Student: What stands out at this site?

Tutor: A glutamate set among leucines on a target helix. The target is a resolvase/invertase-type recombinase catalytic domain-containing protein from Streptomyces, and the binder is a nanobody.

Student: Here is the target: MTNQELPLIYGYMRVPRSHTDEELLALERGLQRFAASEGYQYATTFQEFVPGCTGAFGALVAELTRVGGRHVVVPTIDHLALHPLLQVHMLAKLELDAGAEVFEVVES

And the starting binder: QLQLVESGGGLVQAGGSMRLSCAASGTFSIKVMGWHRQAPGKQRELVAKIENSTAEYDDSVKGRFTISRDNTKNTVYLQMNSLKVEDTAVYYCAAVPGRRSYKMYWGQGTQVTVSS

Here is the predicted structure of the unmutated complex.
Amino acid sequence: MTNQELPLIYGYMRVPRSHTDEELLALERGLQRFAASEGYQYATTFQEFVPGCTGAFGALVAELTRVGGRHVVVPTIDHLALHPLLQVHMLAKLELDAGAEVFEVVES
Amino acid sequence: QLQLVESGGGLVQAGGSMRLSCAASGTFSIKVMGWHRQAPGKQRELVAKIENSTAEYDDSVKGRFTISRDNTKNTVYLQMNSLKVEDTAVYYCAAVPGRRSYKMYWGQGTQVTVSS
């Protein structure tokens, strides 16, 4: 997606096993609405299903690096991590590896 | 837009102490400030962060390092005591200003060298 007027934005969300398919779709649609309202082209969503794992986050970083992407949106910052130090670590990794910043749909 | 200016750093003997300072300029309120370090050949790692009055530390520095913040000056400090040769690194100030945007800004780095 080169030479587009709207920059790409990627979604990232943690998905507990207790969520219904409808709840998952509602979260993802919230990310898509954020992208539209803020002037981004929504690319795709990376979903983390296993508590404590960061496999999808690693894939997100790799994709951002591959395409030169600079924008990520999450429902809230807790979707990166619940532990404050890990949140900062993941923000640092996004910035250092991909030059990317994270937006929350809902202000904390 | 956000600029971070570090001061402090230099050479110190093992067991010694050093204080780093970092002032943020040209910005609004800053949500999170912190310190990272990068030793030669290694990745940059989080040392400490502070949000409001709550500080968090990497296990390798707990009990030896203290992070503090003066919100009136948007300045963060790192007091480093009982320094070890393993603490030798370039120390970077970091800040996350946002309410909805979590962009991390970095200072230029300051060298801390601990000699035995």

Tutor: That glutamate is E95. Numbering runs sequentially along each chain, without an antibody scheme. All structures and outcomes here are computed, not measured.

Student: Binder E56, in CDR2, rests against target L85. Does E56->K help or harm binding?

Tutor: It harms predicted binding badly, leaving no reliable pose. Charge reversal may be responsible, though a leucine contact doesn't explain why.

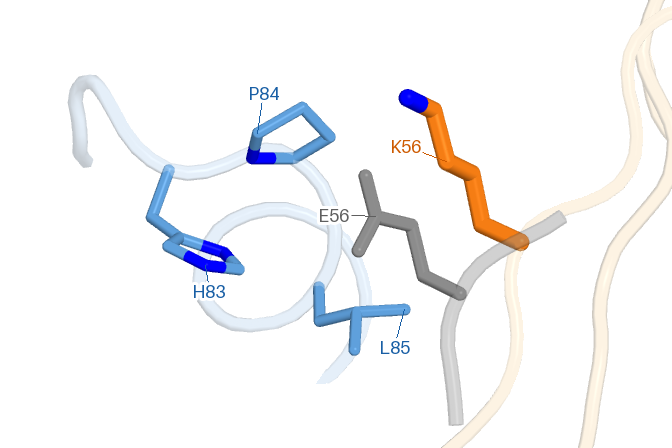
E56->K near target H83, P84 and L85, with the old side chain gray, the new orange and target residues blue. Only one of the repeated predictions is pictured each time, with dashes for its possible hydrogen bonds; a bond that most other predictions lack is treated as absent in the text.

Student: Is E56->D, at that same contact, harmful or helpful?

Tutor: Helpful, by prediction, and it becomes the running best. D56 still meets target L85, so a shorter acid may fit more comfortably.

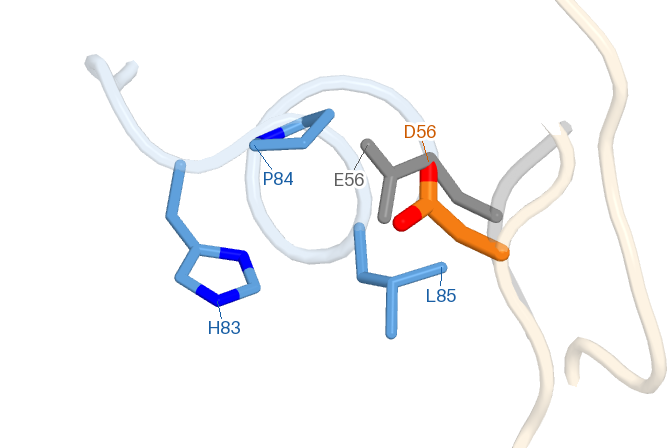
E56->D near target H83, P84 and L85.

Student: Binder Y57 grazes target L85. How does Y57->E change binding?

Tutor: It leaves predicted binding about as is, so Y57 stays. Glutamate also just brushes L85, suggesting a peripheral position.

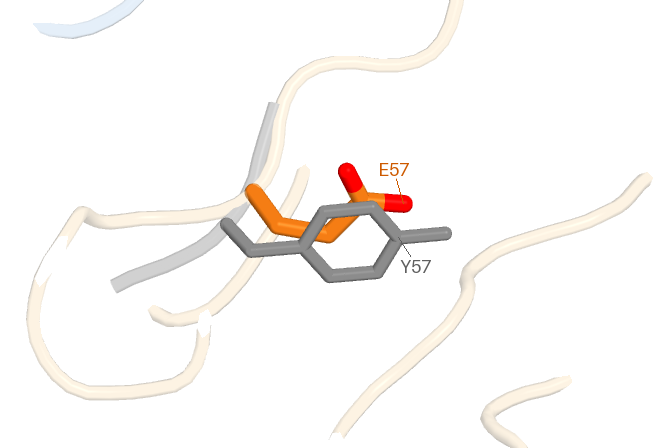
Y57->E, with no target residue close enough to draw.

Student: In CDR3, R99 skims target E107. With R99->L, does the binder hold on any differently?

Tutor: Not really, in the model, so we don't keep it. Leucine finds no lasting contact, and arginine's charge apparently adds little.

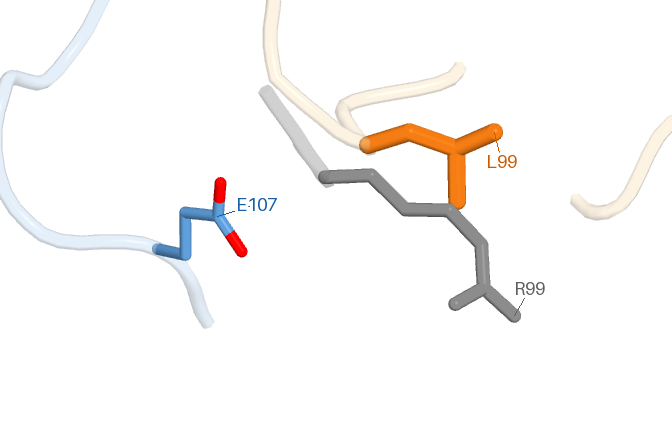
R99->L near target E107.

Student: Binder V96 brushes target L91, while S101 hydrogen-bonds to target E101 and touches F103. How would affinity compare with V96->T/S101->I?

Tutor: Predicted affinity is far lower, with no dependable pose. Isoleucine lacks serine's hydrogen-bonding hydroxyl and threonine adds polarity near a leucine, so either could contribute.

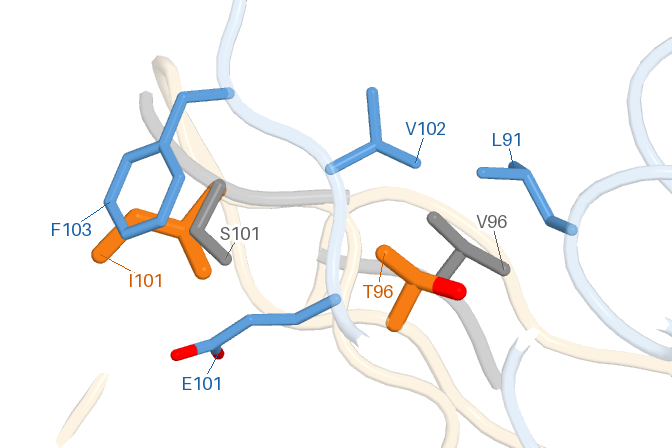
V96->T/S101->I near target L91, E101, V102 and F103.

Student: Binder D56 lies against target L85. Is D56->Y deleterious?

Tutor: Yes, severely, by prediction. No convincing pose emerges. Together with the lysine and glutamate results, this suggests a preference for something short and acidic.

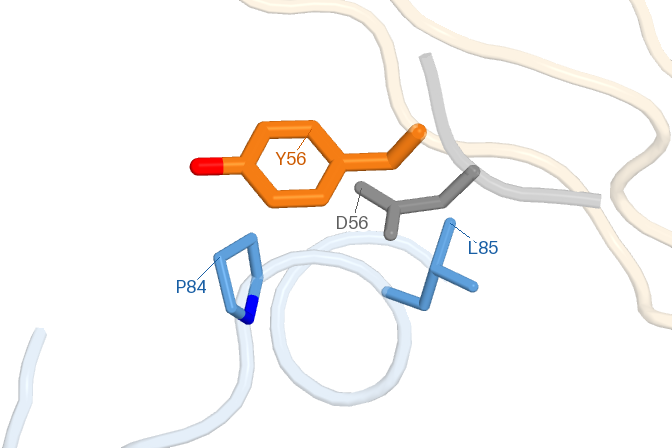
D56->Y near target P84 and L85.

Student: D56->E/G98->P alters that L85 contact and a CDR3 glycine with no regular partner. Does it help or harm?

Tutor: It greatly harms predicted binding, and the pose becomes uncertain. The starting binder docks with E56, so I suspect proline constrains the loop, but that mutation isn't isolated.

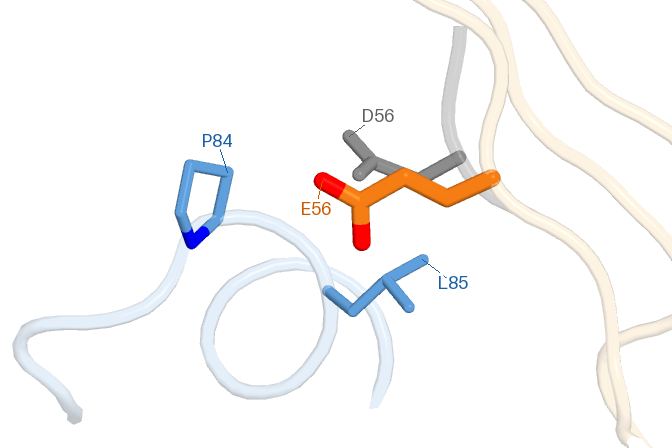
D56->E near target P84 and L85.

Student: Back to binder R99, at the edge of target E107. Is R99->S harmful or helpful?

Tutor: Helpful in the model, and it joins D56 in the running best. Serine only grazes target E104, which hardly explains the gain. Perhaps a small residue suits this loop.

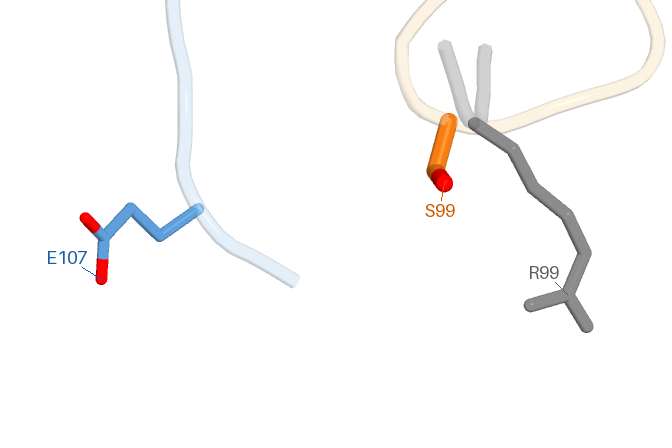
R99->S near target E107.

Student: Binder R100 and Y102 make backbone hydrogen bonds with target E104 and V102, respectively. Y102 also nestles against those residues, I77 and L91, and hydrogen-bonds to E104. How does R100->K/Y102->F change binding?

Tutor: It erodes predicted binding. The backbone bonds and ring packing survive, but the bond from position 102 to target E104 disappears. The missing hydroxyl is a plausible cause, although lysine may share the blame.

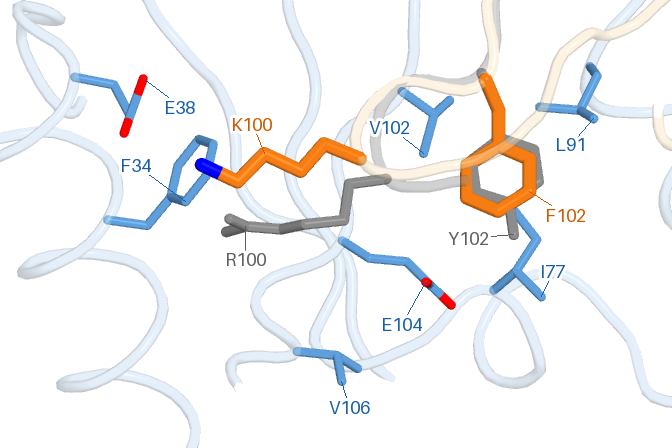
R100->K/Y102->F amid target residues including E38, I77, L91, V102 and E104.

Student: Binder M104 sits against target L91, A92 and E95, while R100 has that backbone bond. With R100->N/M104->N, does the binder hold on differently?

Tutor: Yes, it is predicted to lose much of its hold, with no trustworthy pose. A short, polar asparagine probably covers the helix less well than methionine, but the two mutations can't be separated.

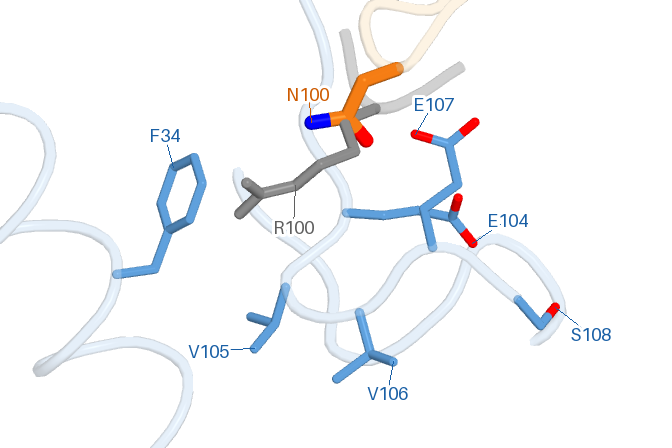
R100->N near target F34 and residues E104 through S108.

Student: Imagine only R100->Y, changing the residue bonded to target E104's backbone. How would affinity compare?

Tutor: Expected affinity is lower than for the running best. Tyrosine loses that bond and merely brushes target F103. Since lysine preserves the bond, a flexible, positive side chain may help position the backbone.

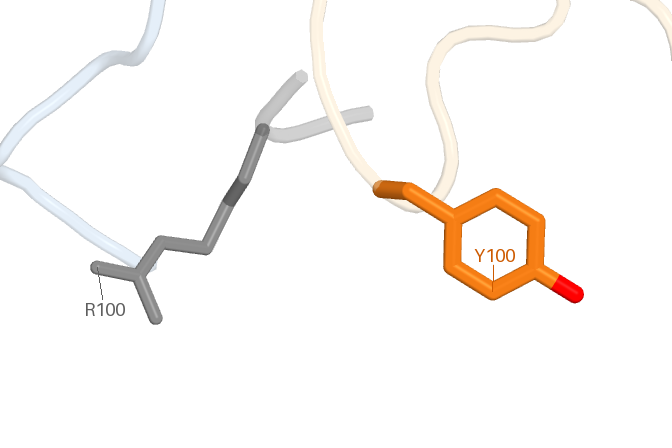
R100->Y, with the old binder laid onto the new pose and no target residue close enough to draw.

Student: In CDR1, V32 just reaches target V88. Is V32->L deleterious?

Tutor: No, it is predicted to be advantageous, and the running best takes it up. Leucine settles against V88, probably because its extra carbon closes a hydrophobic gap.

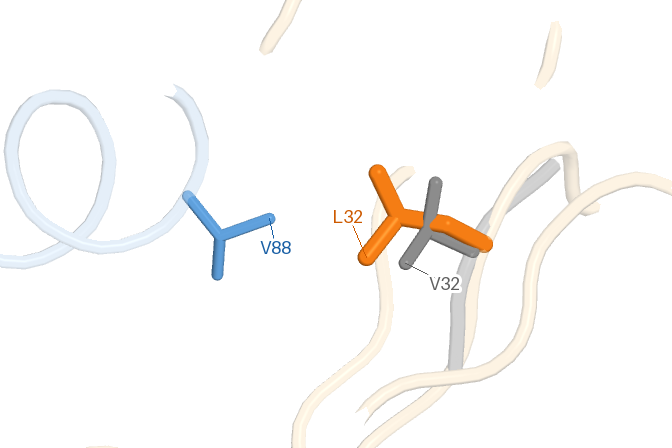
V32->L near target V88.

Student: Binder K31 and P97 have no lasting target contacts. Does K31->N/P97->L help or harm?

Tutor: It sharply harms modelled binding. Neither new residue engages the target. Elsewhere, binder K49 gains contact with target L85, while binder K103 loses its salt bridge to target E95. Removing proline might reshape CDR3, though either mutation could matter.

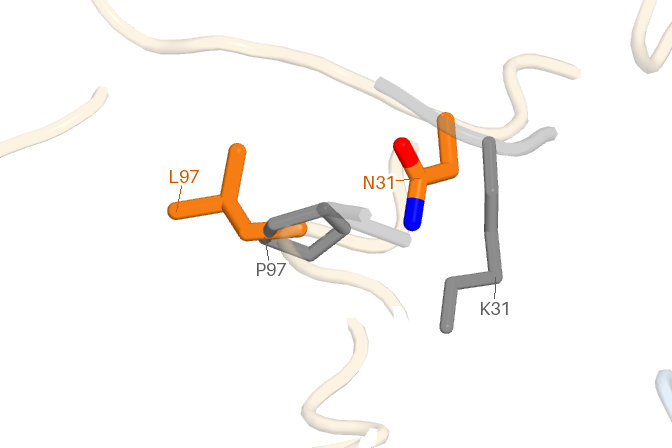
K31->N/P97->L, with no target residue close enough to draw.

Student: Binder G98 and S99 also lack steady partners in the running best. Is G98->I/S99->G harmful or helpful?

Tutor: Helpful, as computed, and both carry forward. Neither makes a stable contact, but binder S101 gains packing against target E101, and binder Y102 loses packing against target V102. The loop may settle differently; the contacts give no clear explanation or individual credit.

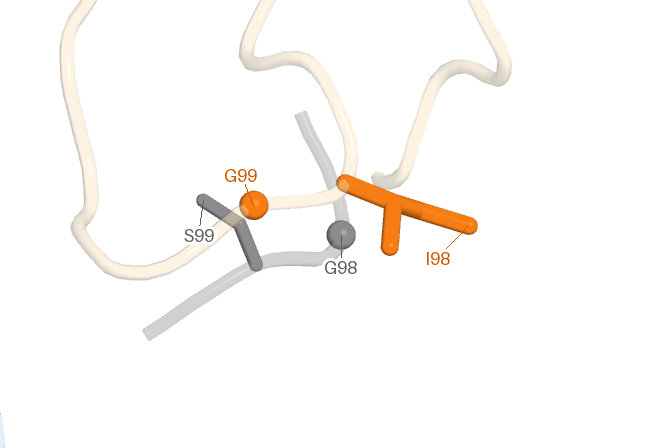
G98->I/S99->G, with no target residue close enough to draw.

Student: Binder L32 leans on target V88. How does L32->I change binding?

Tutor: Predicted binding stays about the same, so L32 remains. Isoleucine meets V88 too, suggesting that size matters more than branching.

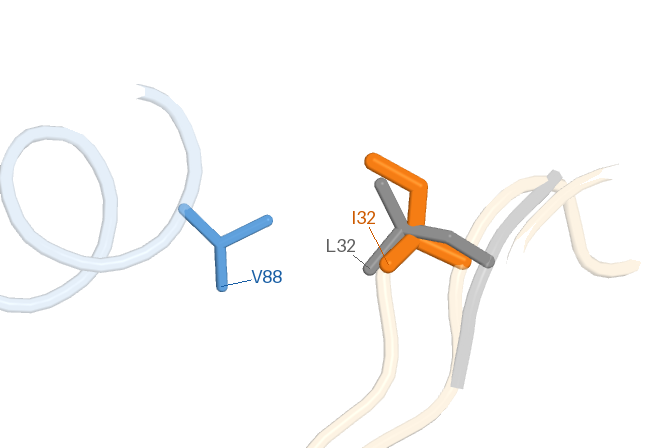
L32->I near target V88.

Student: In CDR2, K49 lies along target P84 and V88. With K49->I, does the binder hold on differently?

Tutor: Not really, by prediction, and K49 stays. Isoleucine keeps those contacts and adds target L85. Lysine probably contributes through its hydrocarbon stem, which isoleucine can replace.

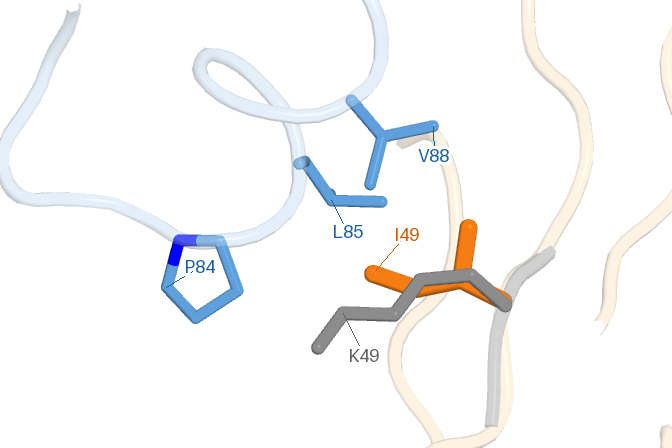
K49->I near target P84, L85 and V88.

Student: Which design ranks highest overall?

Tutor: The one carrying V32->L/E56->D/G98->I/R99->G, predicted to bind far better than the start, with a confidently modelled interface: QLQLVESGGGLVQAGGSMRLSCAASGTFSIKLMGWHRQAPGKQRELVAKIENSTADYDDSVKGRFTISRDNTKNTVYLQMNSLKVEDTAVYYCAAVPIGRSYKMYWGQGTQVTVSS

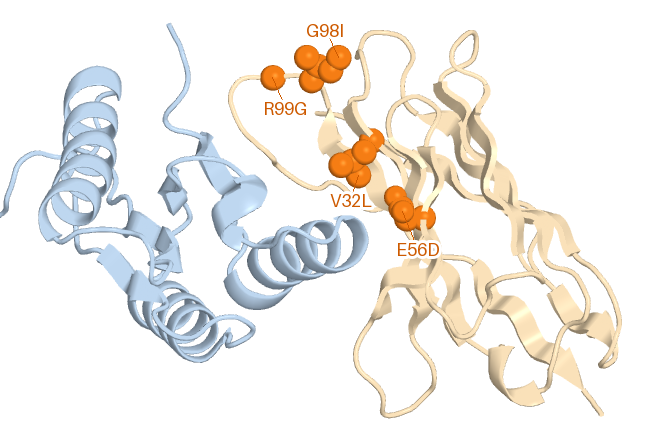
The final complex, with the target pale blue, the binder pale orange and side chains that differ from the start as orange spheres.

Student: What does this target want from a binder?

Tutor: The predictions favor nonpolar cover for its helical face. That means leucine or isoleucine at binder position 32 against target V88, lysine or isoleucine at 49 beside target P84, and probably methionine at 104 over target L91 and A92. Framework residues R44, L46 and W106 extend that cover, with W106 hydrogen-bonding to target E95, though no variant tests them. Binder position 56 does best with a short acid.

Along the target's strand, they favor keeping binder S101 and Y102, which hydrogen-bond to target E101 and E104. They also favor binder R100, which ends up in a salt bridge with target E38, and a small residue at binder position 99.

They argue against lysine or tyrosine at binder position 56 and tyrosine at 100. The paired mutations also suggest caution about stripping CDR3's hydroxyls, making position 104 polar, or adding or removing proline in that loop, even where it makes no direct contact.